User: The target is the Rorf95 protein: MKMTTKIKQRYFEFGPRTGADYYALIGAKDKQEAIDTYYRDVSEEPDIDCKELSSVTAWGKCQNSDDVEGDLDIEERLAVFEDSGVILWPMELIQ

The starting minibinder is: SEEEREFREFKRFVEEVIAQLPPEVRAGAREAIEIVVREAREEMRGGPAEERRRVLYDARSLVLFLAYRALRALAEWRARGGSPAALQ

Backbone model:
Amino acid sequence: MKMTTKIKQRYFEFGPRTGADYYALIGAKDKQEAIDTYYRDVSEEPDIDCKELSSVTAWGKCQNSDDVEGDLDIEERLAVFEDSGVILWPMELIQ
Amino acid sequence: SEEEREFREFKRFVEEVIAQLPPEVRAGAREAIEIVVREAREEMRGGPAEERRRVLYDARSLVLFLAYRALRALAEWRARGGSPAALQ
């Protein structure tokens, strides 16, 4: 038996170096979906860009971020990392 | 070279992890893990020792995550009576 291979999403980092006012790490199928997600869920900023990260680098940022590790156990961290959407939020928007 | 030794040790770790998985999930897990192996090699190539160490540390962590995910999927598949439609 062979389990279905999980379709890997891509990871996109937003912040001042890419013209975004707020930091975010977003999982999406492509760059445009990541920008749309940022606009919808983080901040309605026009004309922003992002930097694509490898899965290894994105995972490293998740494991080293204070804004994810507080309330999540390992299973919740894994679920967040695998789902599309905002994976790491700017500190200004997190309680 | 030291970089080559570091990567060989990482690959040995990967094979040990895969070998511990039930046969049912080894091929699927290997497909996902091989992406991590390729990314790790590319990112550590030519880097300073501290950065290479950080990349490989993160890669090991992600390999373990993927192995854990495969075990959870198998357990869920078995709990549902082995239905192929329930697996990811």
């Amino acid at each position: 038996m062979k389990m279905t291979t999980k379709i890997k999403q891509r990871y996109f980092e937003f912040g001042p170096r890419t013209g975004a006012d707020y930091y975010a790490l977003i999982g999406a199928k492509d760059k445009q979906e990541a920008i749309d997600t940022y606009y919808r869920d983080v901040s309605e900023e026009p004309d922003i860009d992002c930097k694509e990260l490898s899965s290894v680098t994105a995972w490293g940022k998740c494991q080293n971020s204070d804004d994810v590790e507080g309330d999540l156990d390992i299973e919740e961290r894994l679920a967040v990392f695998e789902d599309s959407g905002v994976i790491l939020w700017p500190m200004e928007l997190i309680q | 070279s030291e970089e080559e030794r570091e990567f060989r040790e990482f690959k040995r770790f990967v094979e040990e992890v895969i070998a511990q998985l039930p046969p049912e999930v080894r091929a699927g897990a290997r497909e996902a893990i091989e992406i991590v192996v390729r990314e790790a090699r590319e990112e550590m190539r030519g880097g300073p020792a501290e950065e290479r160490r950080r990349v490989l540390y993160d890669a090991r962590s992600l390999v373990l995550f993927l192995a854990y995910r495969a075990l959870r999927a198998l357990a869920e598949w078995r709990a549902r009576g082995g239905s192929p439609a329930a697996l990811q």

Every structure and every effect on binding here is a computational prediction, not a measurement. In the first round, does the binder swap Glu43→Asp enhance binding?

Model: Yes, it is predicted to enhance binding, and this design becomes the reference for further swaps. Both side chains, on binder helix 2, hydrogen-bond to target Ser54 and Thr57. The shorter Asp may hold those bonds with less flexibility to give up, but the contacts alone do not explain the gain.

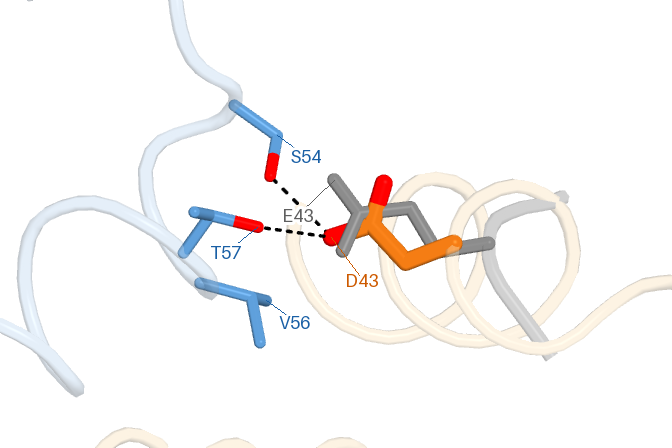
Glu43→Asp, with the old side chain gray, the new one orange, and target Ser54, Val56 and Thr57 blue. Throughout, dashed lines are the polar contacts of just the one model drawn; a bond that most other predictions lack is treated as absent in the text.

User: Is Glu39→His likely to make the binder stickier?

Model: No, it is predicted to be far less sticky. Glu39, on helix 2, rests against target Ser54 and Ser55 and hydrogen-bonds to the Ser55 side chain and the backbone of Ser55 and Val56. With His, the binder cannot be placed reliably. A carboxylate can accept several hydrogen bonds at once, which the ring probably cannot reproduce.

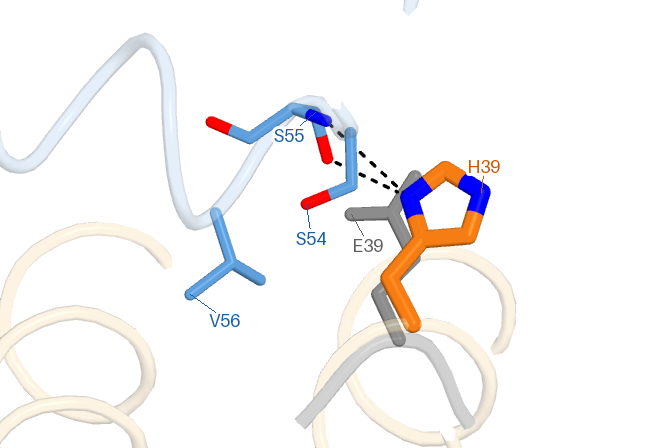
Glu39→His beside target Ser54, Ser55 and Val56.

User: Does Leu87→Asp leave the target bound more firmly than the reference does?

Model: No, about as firmly in the prediction, so Leu stays. Leu87, in the binder's tail, only grazes target Met1 and Met3. Asp makes no lasting contact, but there seems little to lose.

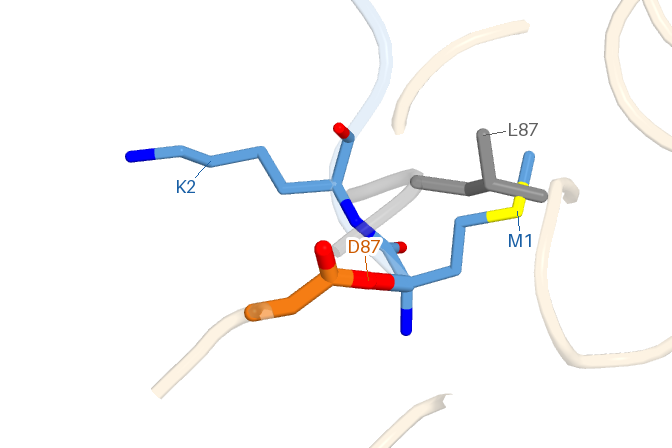
Leu87→Asp near target Met1 and Lys2, with the old binder overlaid on the new pose.

User: What does Leu62→Thr do to the strength of the complex?

Model: It greatly weakens the modelled complex. Leu62, on helix 3, nestles against target Ile7, Ser55 and Trp59, whereas the Thr variant has no dependable docking arrangement. Thr is shorter, more polar and less suited to a helix, so it probably fills this largely nonpolar site poorly.

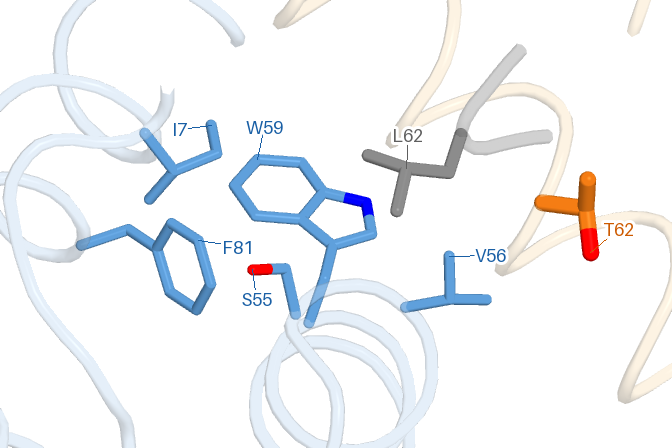
Leu62→Thr among target Ile7, Ser55, Val56, Trp59 and Phe81.

User: Characterise the binding outcome of Ala86→Asp.

Model: Predicted binding is essentially unchanged, and the swap is not kept. Neither residue at this tail position holds a contact with the target, so the added charge has no evident partner.

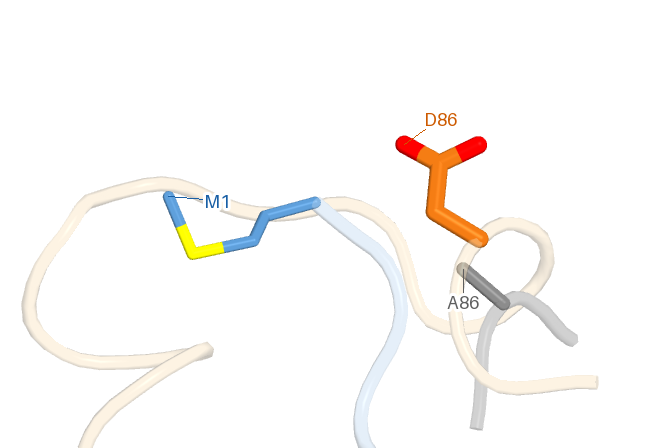
Ala86→Asp shown with target Met1.

User: Does the Ala85→Leu variant enhance binding?

Model: No, computed binding is about the same, so Ala stays. Ala85, also in the tail, brushes target Met1, while Leu settles against nothing on the target. Extra hydrophobic surface presumably helps only where it can be buried.

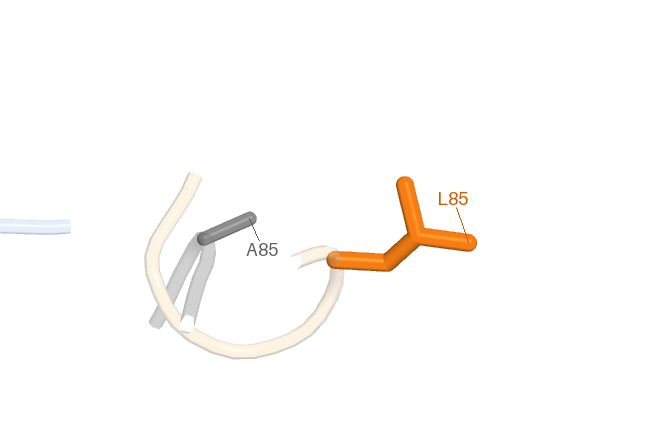
Ala85→Leu, with the old binder overlaid on the new pose and no target residue near enough to draw.

User: Is Arg69→Lys likely to make the binder stickier?

Model: Yes, it is predicted to be stickier, and it becomes the reference. Arg69, on helix 3, lies against target Leu78 and forms a salt bridge with Glu82. Lys keeps both, and also touches target Thr5 and hydrogen-bonds to the backbone of Thr5 and Lys6. Elsewhere, binder Ile35 gains contact with target Lys6, and binder Ser61 loses a hydrogen bond to target Gln63. The compact charged tip of Lys may fit better between the target's N-terminal loop and the helix bearing Glu82.

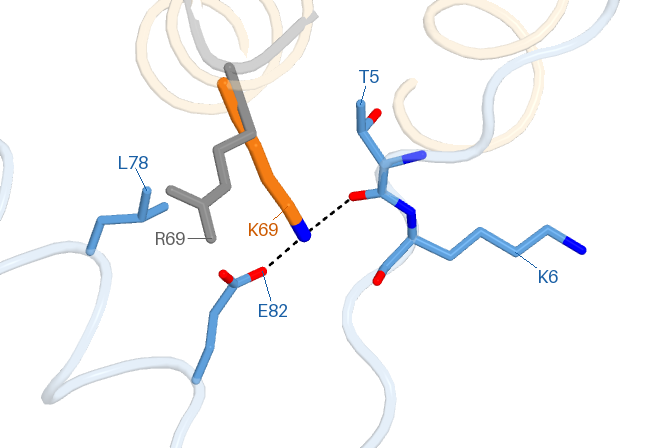
Arg69→Lys with target Thr5, Lys6, Leu78 and Glu82.

User: Is the target held more firmly after Glu31→Asn?

Model: No, less firmly, according to the prediction. Glu31, on helix 2, forms salt bridges with target Lys2 and Lys6. The shorter, neutral Asn keeps no stable contact, and binder Ile35 and Leu62 lose touch with target Lys6 and Ile7, respectively. The acid probably helps hold this positively charged loop in place.

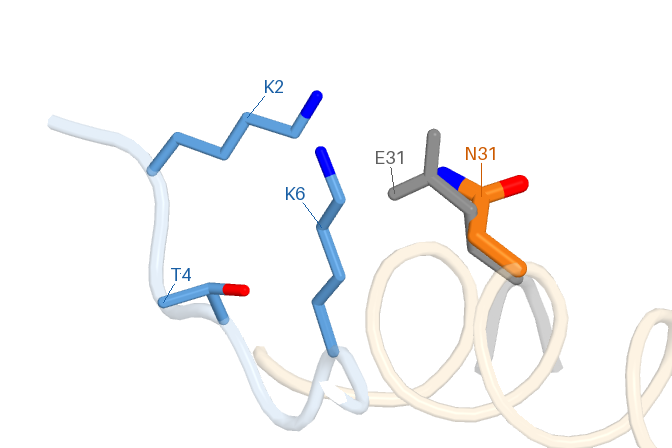
Glu31→Asn with target Lys2, Thr4 and Lys6.

User: What does Lys69→Tyr do to the strength of the complex?

Model: It is predicted to weaken it sharply. Tyr touches target Thr5, Glu75 and Leu78, but gives up the Glu82 salt bridge and the backbone hydrogen bonds to Thr5 and Lys6. Binder Glu31 and Ala32 also let go of target Lys6. Aromatic packing appears a poor substitute for a positive charge here.

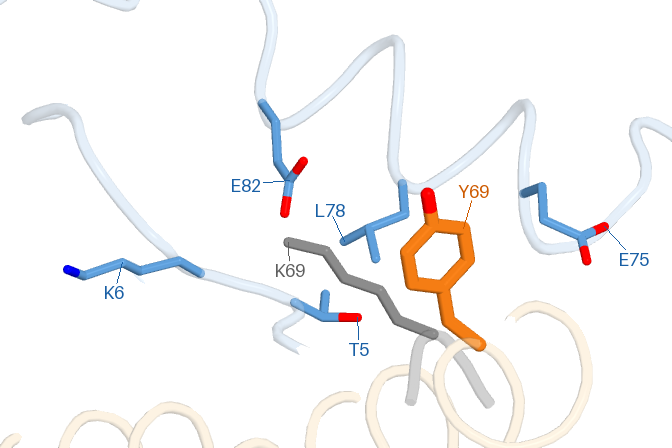
Lys69→Tyr among target Thr5, Lys6, Glu75, Leu78 and Glu82.

User: Characterise the binding outcome of Ala32→Glu.

Model: Modelled binding is impaired. Ala32, on helix 2, sits against target Thr5 and Lys6, and Glu retains only Thr5. Binder Glu31, Ile35 and Leu62 also lose their respective contacts with target Lys2, Lys6 and Ile7. Although an acid might seem to suit this basic loop, the larger side chain probably crowds it.

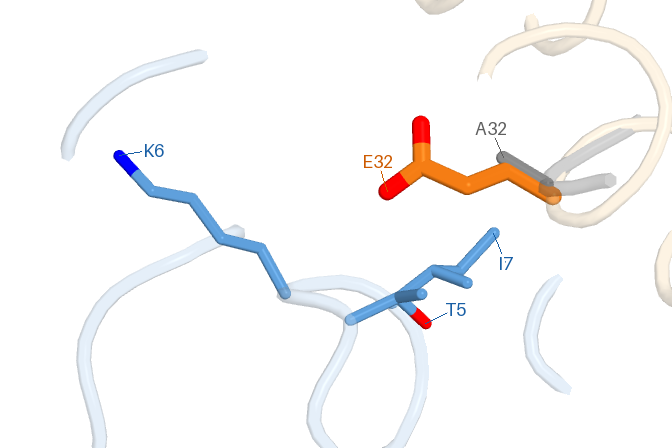
Ala32→Glu beside target Thr5, Lys6 and Ile7.

User: Does Leu87→Ala enhance binding?

Model: No, predicted binding is essentially unaltered, and Leu stays. Ala gives up Leu's contact with target Met3. Binder Ser61 gains a hydrogen bond to target Gln63, while binder Glu31 loses its salt bridge with target Lys2. As in the round with Asp at this position, the side chain seems to matter little.

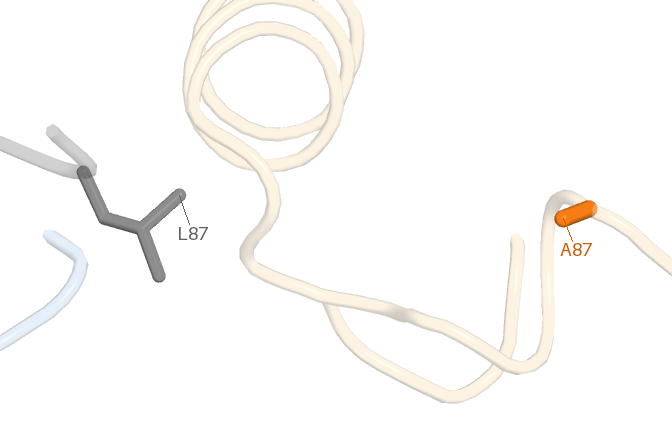
Leu87→Ala, with the old binder superimposed on the new pose and no target residue within drawing range.

User: Is Trp77→Arg likely to make the binder stickier?

Model: No, it is expected to be about as sticky, so the reference stands. Trp77, on helix 3, leans on target Met1, while Arg finds no regular partner. Binder Leu66 picks up contact with target Thr5. Removing so large a ring without penalty suggests that the target's very tip contributes little.

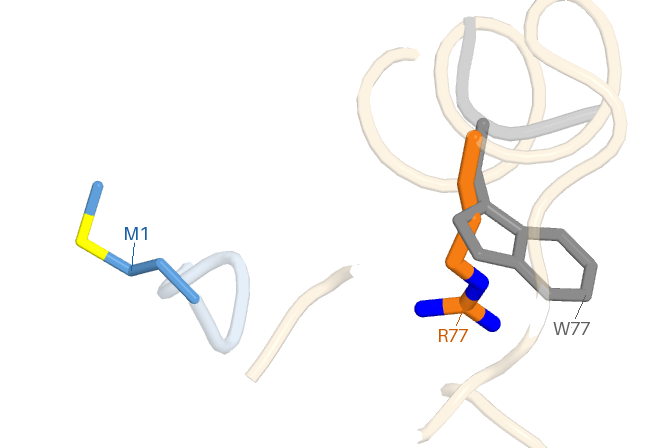
Trp77→Arg shown with target Met1.

User: Does Ser61→Val leave the target bound more firmly?

Model: No, the computed hold is less firm. Ser61, on helix 3, hydrogen-bonds to target Trp59. Val touches that ring but cannot make the bond, and binder Phe65 and Leu66 lose contact with target Trp59 and Ile7, respectively. Both the missing hydroxyl and the branched bulk may contribute.

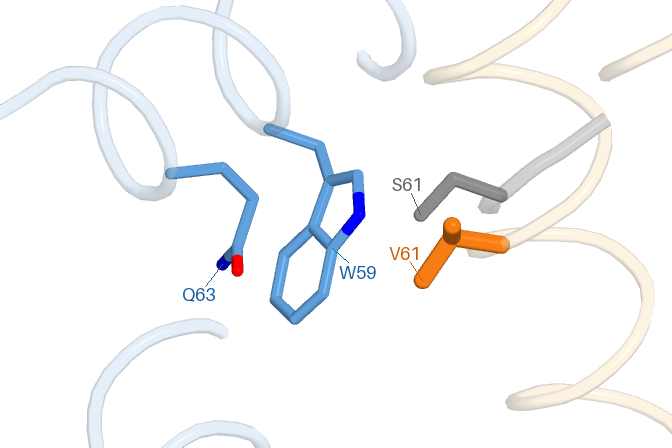
Ser61→Val beside target Trp59 and Gln63.

User: What does Leu66→Gln do to the strength of the complex?

Model: It weakens the predicted complex. Leu66, on helix 3, makes a hydrophobic contact with target Ile7. Gln merely skims target Glu82, and binder Leu62 also parts from target Ile7. A polar amide probably gives that residue a poorer surface to rest on.

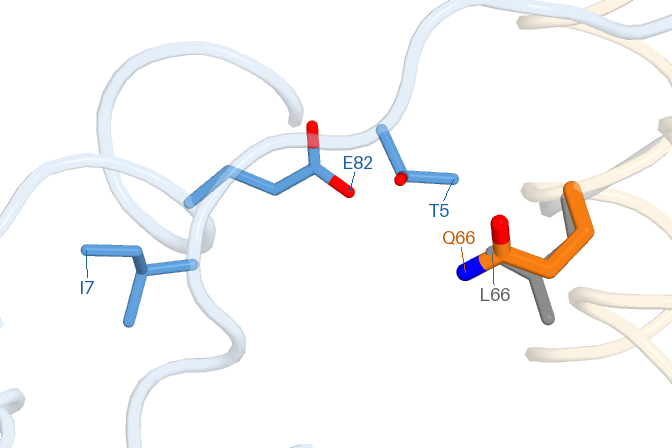
Leu66→Gln with target Thr5, Ile7 and Glu82.

User: Characterise the binding outcome of Leu74→Met.

Model: Computed binding is about unchanged, so Leu stays. Either side chain on helix 3 makes only glancing contact with target Met3. The salt bridge from binder Glu31 to target Lys2 again disappears without evident cost, suggesting that it is dispensable.

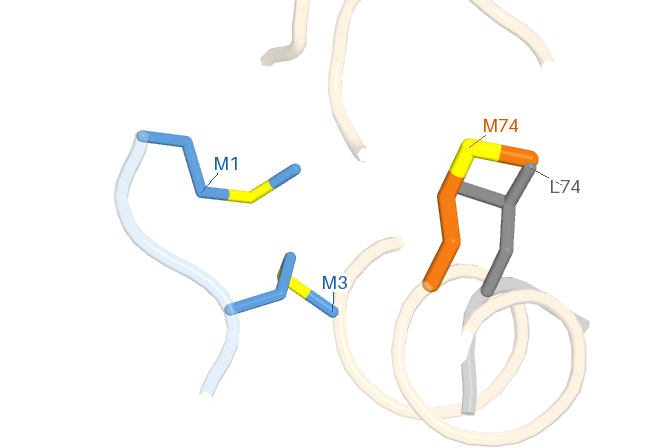
Leu74→Met near target Met1 and Met3.

User: Does the Phe65→Leu variant enhance binding?

Model: Yes, it enhances predicted binding and becomes the reference. Phe65, on helix 3, lies against target Trp59 and Leu78, and Leu keeps both while adding Ile74. Binder Leu66 gains target Thr5, although binder Glu31 loses its bridge to target Lys2 and binder Leu62 its contact with target Ile7. Leu may match the shape of this hydrophobic patch better than a flat ring does.

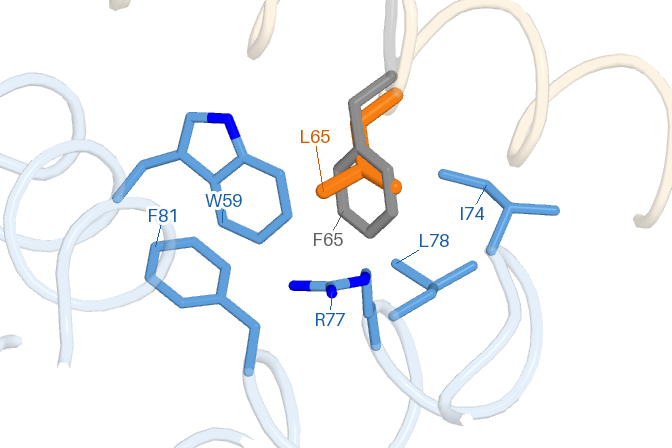
Phe65→Leu among target Trp59, Ile74, Arg77, Leu78 and Phe81.

User: Is Asp58→Asn likely to make the binder stickier?

Model: No, little change is predicted, and Asp stays. Both residues, on helix 3, sit against target Gly60, and Asn adds a hydrogen bond to target Gln63. That bond may simply replace one with water, leaving little net gain.

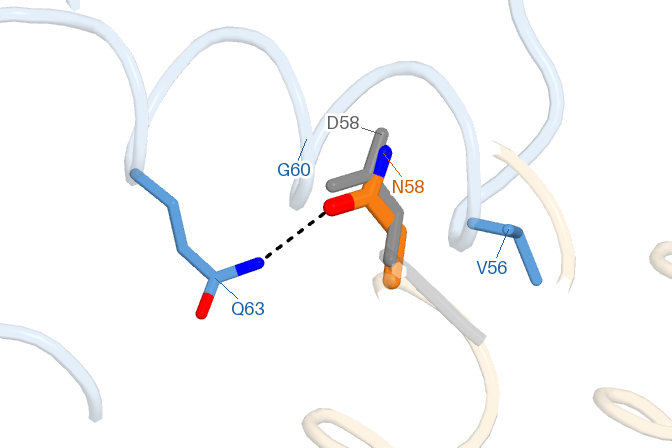
Asp58→Asn with target Val56, Gly60 and Gln63.

User: Does Lys69→Gln hold the target more firmly than the reference does?

Model: No, far less firmly in the prediction. Gln still touches target Leu78 and hydrogen-bonds to Glu82, but loses the salt bridge and the bonds to the backbone of target Thr5 and Lys6. Binder Ala32 and Ile35 also separate from target Lys6. Taken with Arg and Tyr, this suggests that the position needs a positive charge, with Lys placing it best.

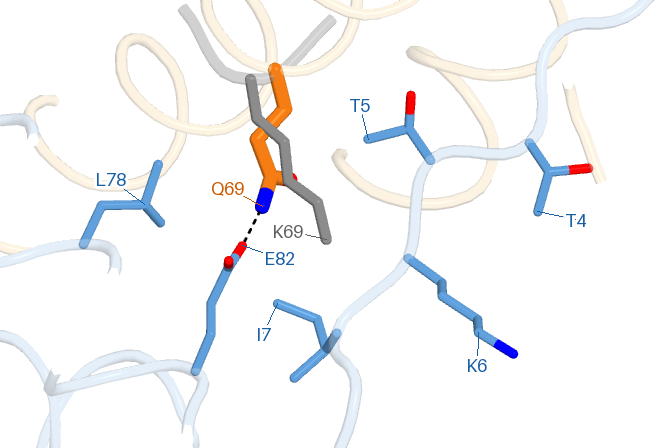
Lys69→Gln with target Thr4, Thr5, Lys6, Ile7, Leu78 and Glu82.

User: Which design comes out best overall?

Model: The one carrying Glu43→Asp + Phe65→Leu + Arg69→Lys. It is predicted to bind far better than the starting design, and its interface is modelled with confidence.

Its sequence is: SEEEREFREFKRFVEEVIAQLPPEVRAGAREAIEIVVREAREDMRGGPAEERRRVLYDARSLVLLLAYKALRALAEWRARGGSPAALQ

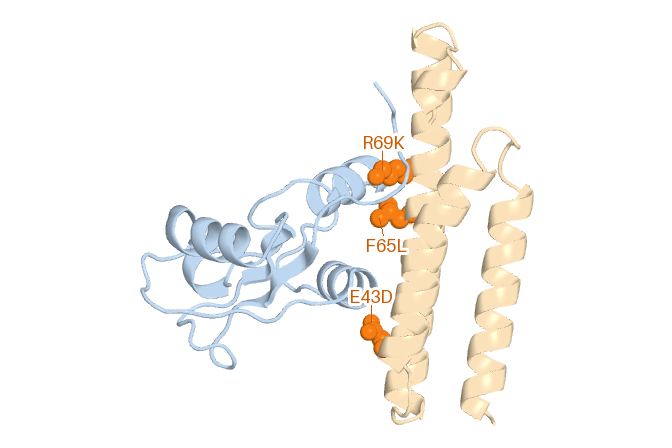
The whole final complex, with the target pale blue, the binder pale orange and the side chains that differ from the start as orange spheres.

User: What does this target want from a binder?

Model: The predictions favor a hydrophobic centre on binder helix 3: Leu62 against target Val56 and Trp59, Leu65 against target Trp59, Ile74 and Leu78, and Leu66 against target Thr5 and Ile7. Beside it, they favor a small hydroxyl at binder position 61 to bond with target Trp59, and Lys at 69 to link target Glu82 with the backbone of the N-terminal loop. Binder Tyr68 and Arg72 both engage target Glu75, though no round tests them.

On binder helix 2, the predictions favor acids: Glu39 and the shorter Asp43 for hydrogen bonds along target Ser54 to Thr57, and Glu31 next to target Lys6. Binder position 32 appears to need a small residue such as Ala, leaving room for the target loop.

They argue against neutral residues at binder positions 69 and 31, His at 39, polar residues at 62 or 66, and added bulk at 32 or 61. The swaps at 58, 74, 77 and 85 to 87 make little difference. Every predicted gain keeps the charge or hydrophobic character of an existing interface residue while trimming its size.